Scientist: A glutamate on one of the target's loops meets two arginines of this nanobody. The target is a papain fold toxin domain-containing protein from Cyanophyceae, and both chains are numbered sequentially, without an antibody scheme.

Target: MILHIQISTNSQDPIYGRICDDSIGELIATTGHHEGVIIEINDGELVFDNIHHQGITRLNWIQNLYSPILDAGLEFQITETYF

Starting nanobody: QVQLQESGGGLVQAGGSLRLSCAASGGKSVPLVMAWFRQAPGKAREFAAGIDSLLGTTDYEDSVKGRFTISRDNAKNTMYLQMNSLKPEDTAVYYCAASQISYVRGPFLEGRLEYWGKGTQVTVSS

Predicted starting complex, target first:
């Protein structure tokens, strides 16, 4: 099983289009969009993206991500799509 | 498009139990959020229980906490509502609802649930 996971701020505004990954303390997107793949490995499902090469759980992947939208009381929108 | 099929409704005496099922099919994206809403005669439709399979969270309307349990089989995209200790006040049409988008802080708001089933009648006699 393999899925495409996408996270969006629903904005490409110069401030609200920013997504940071707190696990590395770096800005990873300015377009309001970041994505990865979910692959079933052994007994679990892990997200792989350009930062998490060895995989990370969905919950930890989401919890690492920050955008100024969160300080404005807005929220990420997340989808998973079949390949 | 996503199609939702409810089953398991019926007539039961107060104190009894029922188990509702909702199977989701179709669509290009996973129906990450699934929920039950209910509408009693003459009342507005209200949230009863919800599950977000991305976040791993469940939530319940206060009057059903401890009596209703929501669960989901992600491989089948099928949600269940186990309803125990049923009361006449639980009499309503129960609607399955779903969204392919998980909104992290408000996943079960009625306006965020894009797909709706036809509803299944639950009647609890005294």
């Amino acid at each position: 099983m393999i899925l495409h996971i996408q996270i969006s701020t629903n904005s490409q505004d110069p401030i609200y289009g920013r997504i940071c990954d707190d696990s590395i303390g770096e800005l990873i997107a300015t377009t309001g969009h970041h994505e990865g793949v979910i692959i079933e490995i052994n007994d679990g499902e892990l997200v792989f993206d350009n930062i998490h090469h060895q995989g990370i759980t969905r919950l930890n992947w989401i919890q690492n991500l920050y955008s100024p939208i969160l300080d404005a009381g807005l929220e990420f929108q997340i989808t998973e799509t079949y390949f | 498009q996503v199609q939702l099929q409810e089953s398991g409704g019926g007539l039961v005496q107060a104190g009894g139990s029922l188990r509702l099922s909702c199977a989701a099919s179709g669509g290009k994206s996973v129906p990450l959020v699934m929920a039950w809403f209910r509408q009693a005669p003459g009342k507005a439709r209200e949230f009863a229980a919800g599950i977000d399979s991305l976040l791993g969270t469940t939530d319940y309307e206060d009057s059903v906490k401890g009596r209703f349990t929501i669960s989901r089989d992600n491989a089948k995209n099928t949600m269940y509502l186990q309803m125990n200790s049923l009361k006449p006040e639980d009499t309503a049409v129960y609607y399955c609802a779903a969204s392919q988008i998980s909104y992290v802080r408000g996943p079960f708001l009625e306006g965020r649930l894009e797909y709706w089933g036809k509803g299944t009648q639950v009647t609890v006699s005294s």

How does the binder sit?

Colleague: That glutamate is Glu75. CDR3 runs from it along the target's strand at Gln77 to Thr79, CDR1 continues to Tyr82, and CDR2 reaches a helix at Arg58 and Ile62. The structures and every effect on binding are computed, not measured.

Scientist: What does Lys28Ser + Ser102Tyr do to the binder?

Colleague: Predicted affinity rises, and this becomes the working design. In CDR1 and CDR3 respectively, both positions keep their backbone hydrogen bonds, to the target's Tyr82 and Ile78, and the new ring also rests against Ile78. The binder's Leu55 gains the target's Arg58 and Leu59, while its Ser29 loses a bond to Thr81. Added nonpolar contact may help, but neither substitution can take the credit alone.

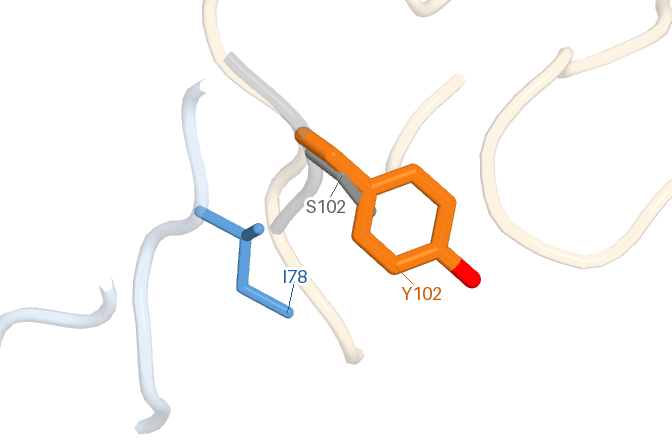
Ser102Tyr beside the target's Ile78, with the old side chain gray, the new one orange and target residues blue. Here and below, any dashes link polar atoms that lie close in one sampled model; the discussion ignores those that don't recur across predictions.

Scientist: And Leu32Phe, in CDR1?

Colleague: It underperforms badly in silico. Leucine lies against the target's Thr79 and Glu80, whereas phenylalanine leaves no reliable docking arrangement. A rigid ring may be too bulky so close to the strand.

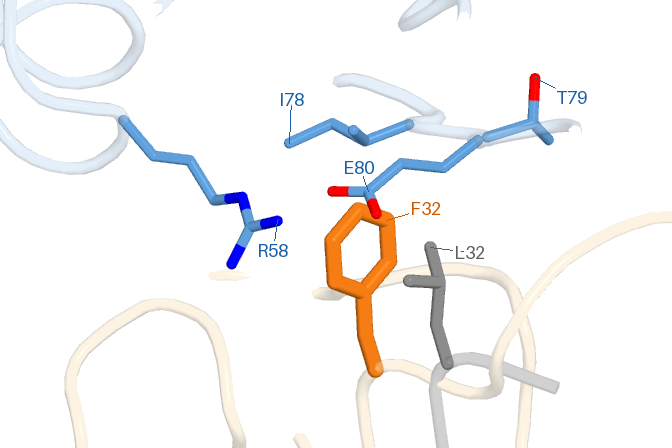
Leu32Phe with the target's Arg58, Ile78, Thr79 and Glu80.

Scientist: How about Leu54Gln + Tyr102Ile?

Colleague: Predicted affinity falls sharply, and the binder's placement becomes uncertain. Leu54 in CDR2 normally nestles among the target's Arg58, Ile62 and Ile78, a largely greasy patch that probably suits a polar amide poorly. The ring against Ile78 goes too, so either change could be responsible.

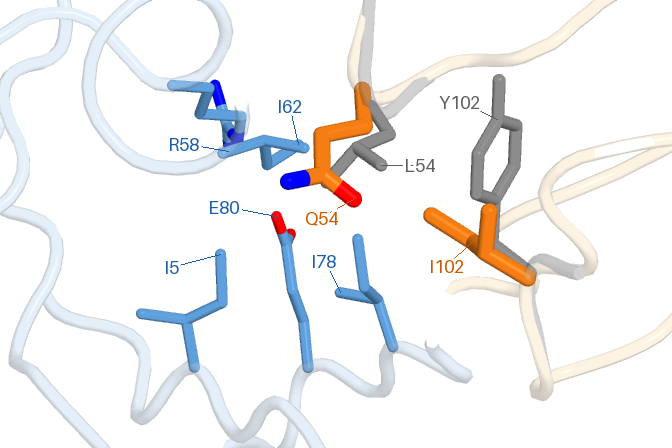
Leu54Gln + Tyr102Ile overlaid on the earlier pose, with the target's Arg58, Ile62 and Ile78.

Scientist: What happens with Gly27Tyr + Ile101Tyr?

Colleague: The pair is predicted to weaken binding. Tyr27 in CDR1 leans on the target's Tyr82, which glycine only grazes, and Tyr101 in CDR3 covers Gln77 and Thr79 as isoleucine does. Some contacts appear elsewhere, but the binder's Ser28 and Val104 lose backbone bonds to the target's Tyr82 and Phe76. The extra packing may not repay that loss.

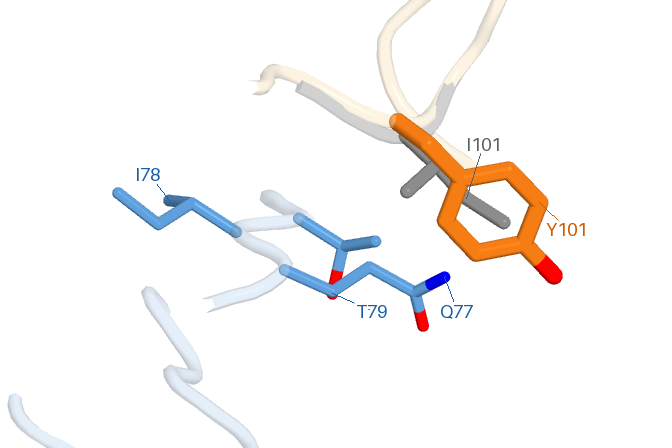
Ile101Tyr with the target's Gln77, Ile78 and Thr79.

Scientist: Leu55Tyr + Tyr103Ala?

Colleague: Predicted affinity is much lower, with no convincing complex. Leu55 in CDR2 normally touches the target's Arg58 and Leu59, and Tyr103 in CDR3 lies on its Gln77. One position gains bulk while the other loses it, and the effects cannot be separated.

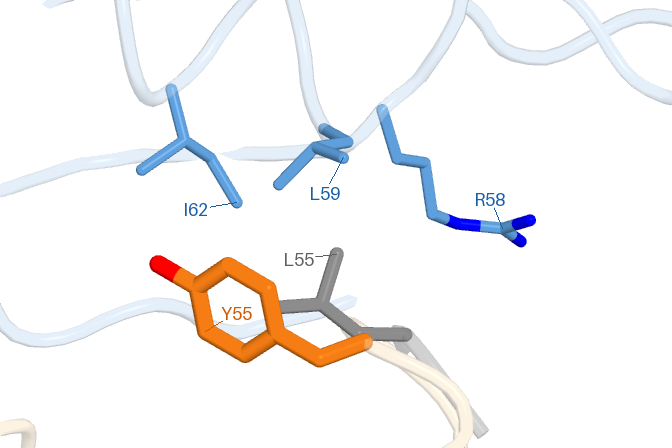
Leu55Tyr overlaid on the earlier pose, with the target's Arg58, Leu59 and Ile62.

Scientist: What does Ser28Trp give?

Colleague: A steep fall in predicted affinity. Serine bonds to the target's Tyr82 through its backbone, but with tryptophan no dependable pose emerges. Lysine makes that same bond, so the trouble may be the broad, rigid ring more than length.

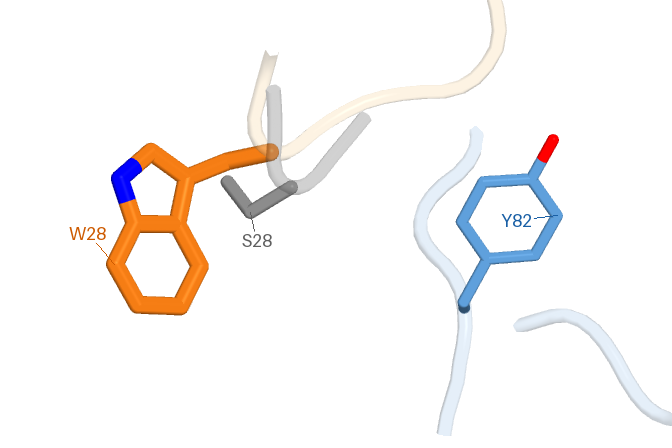
Ser28Trp beside the target's Tyr82.

Scientist: And Arg112Ser, in CDR3?

Colleague: That is predicted to weaken binding greatly. Arginine forms a salt bridge with the target's Glu75, while short, uncharged serine makes no lasting contact. The binder's Val104 also loses its backbone bond to the target's Phe76, suggesting that the charge pair helps hold the loop in place.

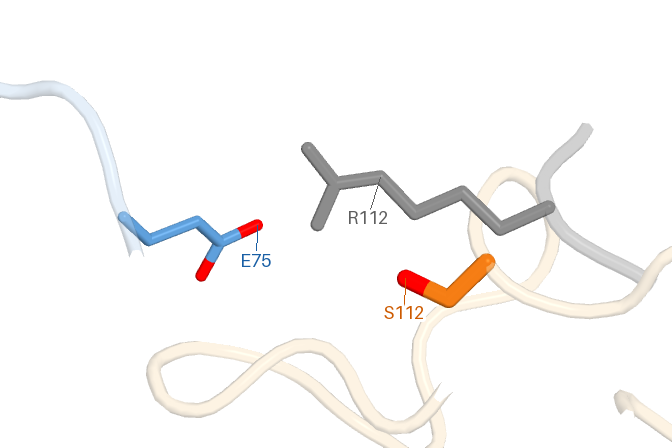
Arg112Ser with the target's Glu75.

Scientist: How does Gly106Arg fare?

Colleague: Predicted affinity is essentially unchanged, so the working design stays. Like glycine, this CDR3 arginine only brushes the target's Glu75 and forms no salt bridge. Being near an acid is apparently not enough for a positive charge to help.

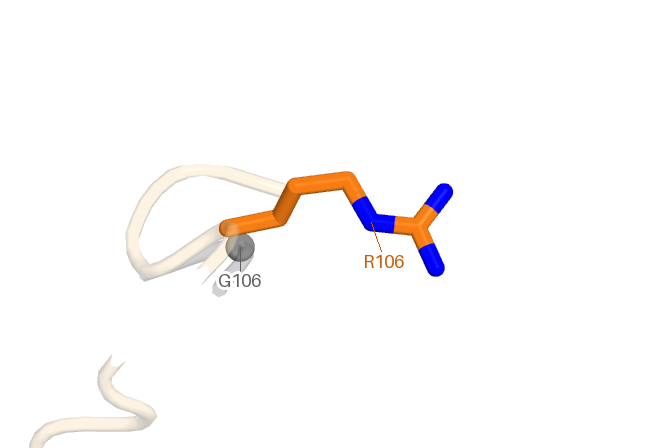
Gly106Arg, with no target residue close enough to be drawn.

Scientist: What about Leu32Tyr?

Colleague: It underperforms by a wide margin in silico. Leucine's fit against the target's Thr79 and Glu80 gives way to an uncertain pose, as with phenylalanine. The hydroxyl rescues nothing, which again points to the ring's shape.

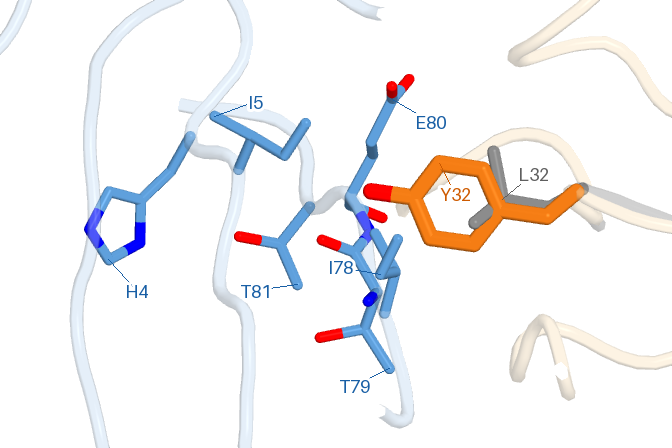
Leu32Tyr overlaid on the earlier pose, with target residues including Ile78, Thr79 and Glu80.

Scientist: And Tyr103Ser?

Colleague: Predicted affinity drops heavily, and the binder finds no settled position. Serine keeps a hydroxyl but lacks the flat surface that tyrosine lays on the target's Gln77, so the ring seems to matter.

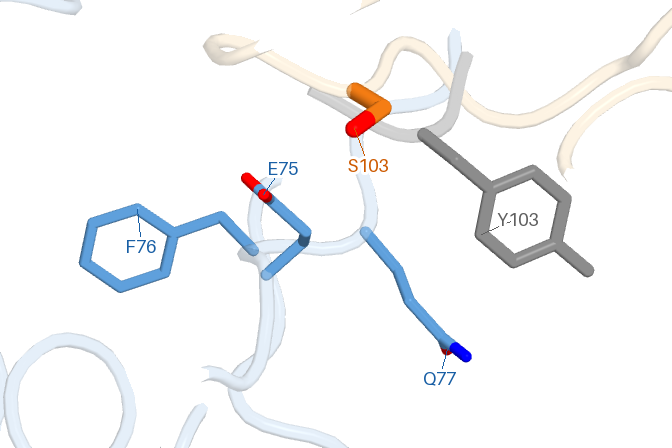
Tyr103Ser with the target's Glu75, Phe76 and Gln77.

Scientist: What comes of Leu54Ala?

Colleague: Much lower predicted affinity. Alanine only skims the target's Arg58 and Glu80, abandoning Ile62 and Ile78, and CDR3 loses its backbone bond to the target's Phe76. With the glutamine design, this suggests the patch needs a side chain both nonpolar and large enough to fill it.

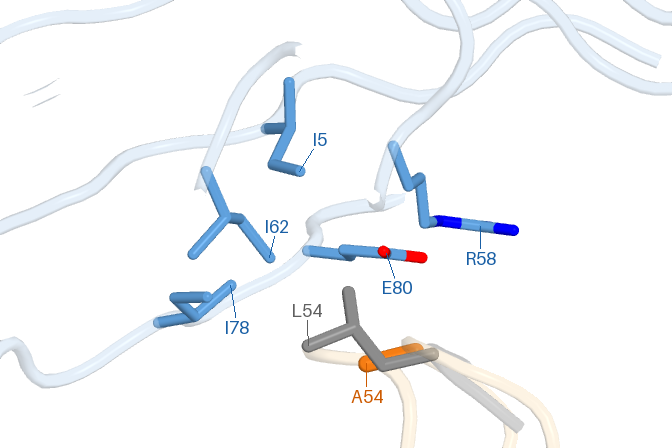
Leu54Ala with the target's Ile5, Arg58, Ile62, Ile78 and Glu80.

Scientist: Gln100Asn, in CDR3?

Colleague: It is predicted to weaken binding substantially. Both amides make only glancing contact with the target's Ile78 and Thr79, so direct contacts do not explain it. Elsewhere the binder loses its hold on the target's Leu3, Gly73 and Phe76 backbone, so glutamine may support the shape of the loops.

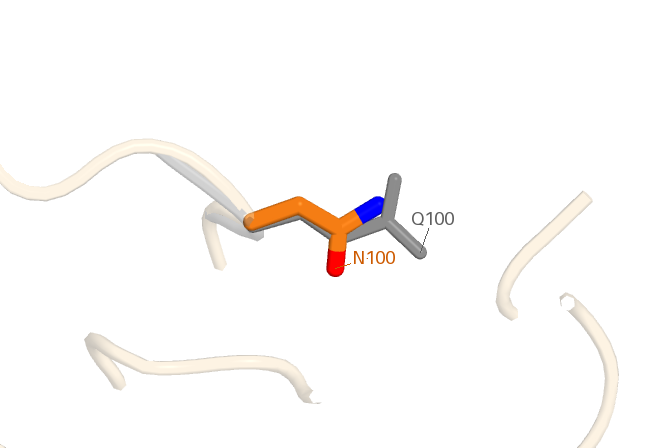
Gln100Asn, with no target residue near enough to be drawn.

Scientist: What does Val104Gly do?

Colleague: It far outperforms the working design in silico and takes its place. Glycine gives up valine's packing on the target's Phe76 but keeps the backbone hydrogen bonds to Glu75 and Phe76. Next door in CDR3, Arg105 gains a bond to the backbone of the target's Leu70. Glycine allows backbone angles that branched valine resists, which may let the loop settle more closely.

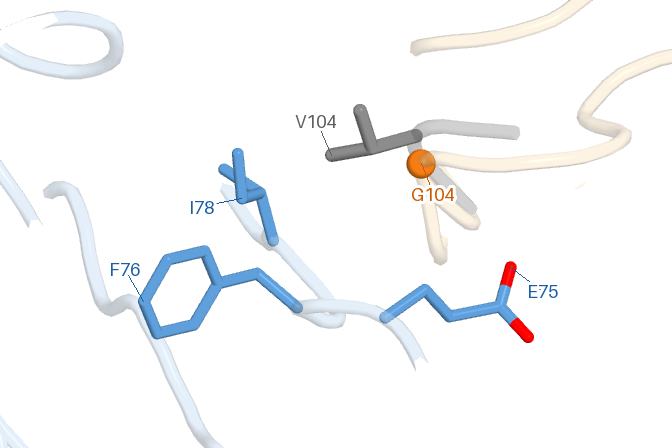
Val104Gly with the target's Glu75, Phe76 and Ile78.

Scientist: And Gly27Asp on that design?

Colleague: Predicted affinity falls a long way. Glycine's faint touch on the target's Tyr82 disappears, and aspartate finds no steady partner. The binder's Val30 leaves the target's Leu3, and its framework Asn77 loses a hydrogen bond to Tyr82. CDR1 may need glycine's flexibility here.

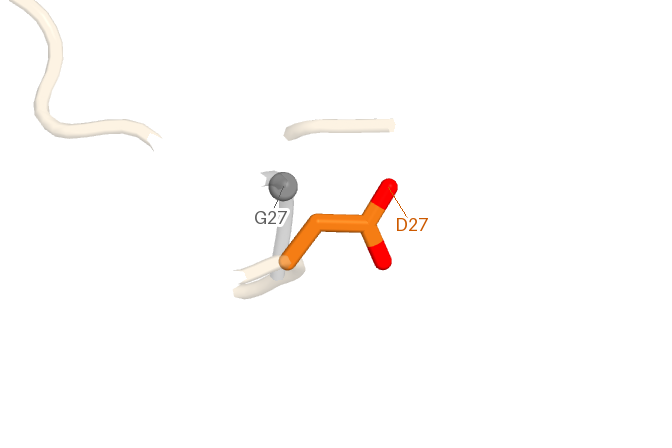
Gly27Asp, with no target residue within drawing range.

Scientist: How about Gly27Leu + Ser53Asn?

Colleague: Predicted affinity is far lower. Leu27 makes no stable contact, and Asn53 in CDR2 grazes the target's Arg58 just as serine does. The binder's Ser28 loses its backbone bond to the target's Tyr82. Blame cannot be assigned within the pair, but tyrosine, aspartate and leucine at 27 each come with a lost bond to Tyr82.

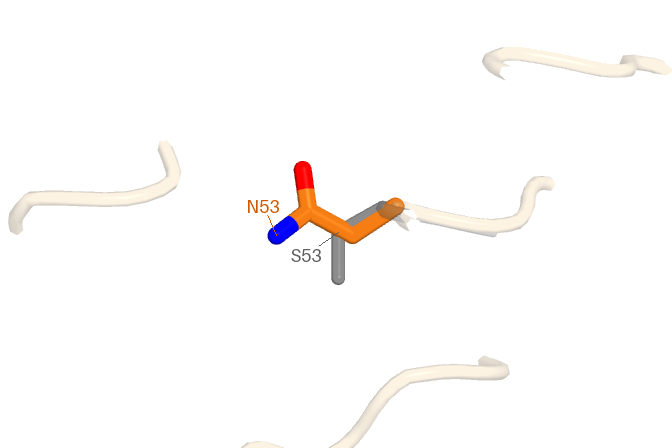
Ser53Asn, with no target residue close enough to appear.

Scientist: What does Leu32Phe do with Gly104 in place?

Colleague: It again underperforms severely in silico, without a trustworthy pose. Leucine now touches the target's Ile78 as well as Thr79 and Glu80, and the altered CDR3 apparently makes no room for a ring.

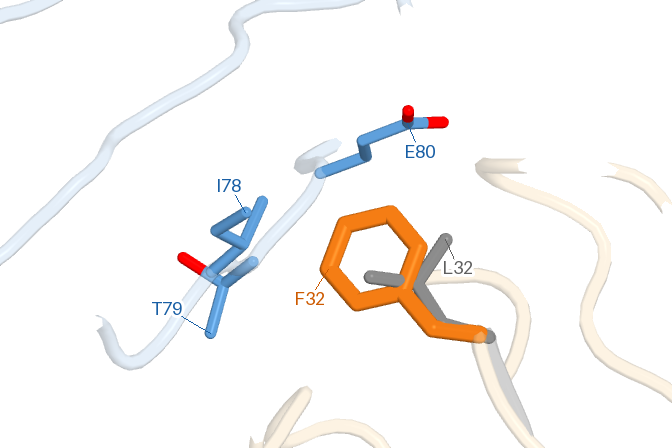
Leu32Phe overlaid on the earlier pose, with the target's Ile78, Thr79 and Glu80.

Scientist: Val30Leu + Tyr103Met?

Colleague: Together they are predicted to weaken binding sharply, and the docking is unresolved. Val30 in CDR1 fits among the target's Leu3, Glu80 and Tyr82 and bonds to Glu80's backbone. Leucine could crowd that spot, or methionine could be a poor stand-in for the ring on the target's Gln77.

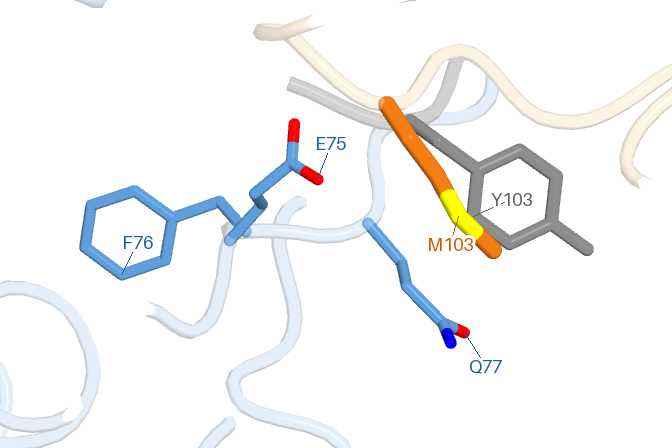
Tyr103Met with the target's Glu75, Phe76 and Gln77.

Scientist: And Tyr102His?

Colleague: Predicted affinity is markedly lower. Histidine keeps the backbone bond to the target's Ile78 but no longer packs against it. The binder's Gly104 and Arg105 lose their bonds to the target's Phe76 and Leu70, and its Leu55 leaves Leu59. The smaller, more polar ring probably braces the interface less well.

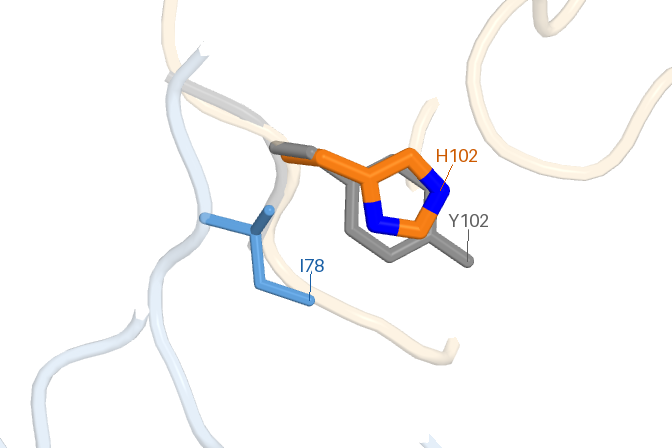
Tyr102His beside the target's Ile78.

Scientist: What about Gly27Asp + Gly104Arg?

Colleague: Predicted affinity plunges, and no credible complex forms. Aspartate at 27 is already costly alone, so arginine's share is unknown. It could crowd the spot where Gly104 bonds to the target's Glu75 and Phe76.

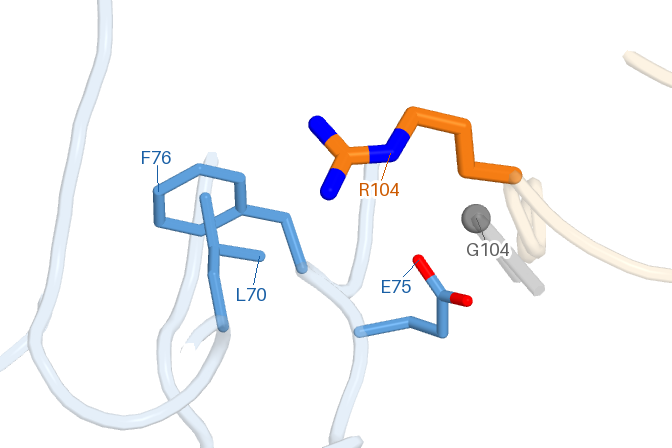
Gly104Arg with the target's Leu70, Glu75 and Phe76.

Scientist: Which design is best overall?

Colleague: The one carrying Lys28Ser + Ser102Tyr + Val104Gly. Its predicted affinity is far higher than the starting nanobody's, and its interface is modelled with confidence.

Final nanobody: QVQLQESGGGLVQAGGSLRLSCAASGGSSVPLVMAWFRQAPGKAREFAAGIDSLLGTTDYEDSVKGRFTISRDNAKNTMYLQMNSLKPEDTAVYYCAASQIYYGRGPFLEGRLEYWGKGTQVTVSS

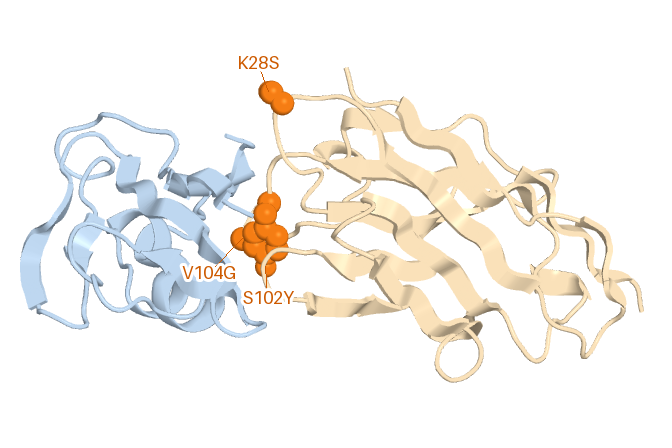
The whole final complex, with the target pale blue, the binder pale orange and side chains that differ from the start as orange spheres.

Scientist: So what does this target want from a binder?

Colleague: The predictions favor backbone hydrogen bonds along the target's stretch from Glu75 to Tyr82, made by binder positions 104, 102, 30 and 28. Around the target's Glu75, they favor Arg112 for the salt bridge and glycine at 104, with Arg105 reaching the backbone of the target's Leu70, Gly73 and Leu74.

For packing, they favor tyrosines at 102 and 103 against the target's Ile78 and Gln77, leucine at 54 in the patch by its Ile62, and leucine at 32 on its strand. The binder's Val30, Leu55 and Ile101 add nonpolar contacts, though they change only in pairs, so their individual needs are less certain.

The predictions argue against aromatic rings at binder position 32, tryptophan at 28, smaller side chains at 54, 102, 103 or 112, and replacing Gly27 or Gln100, even though those two hardly touch the target.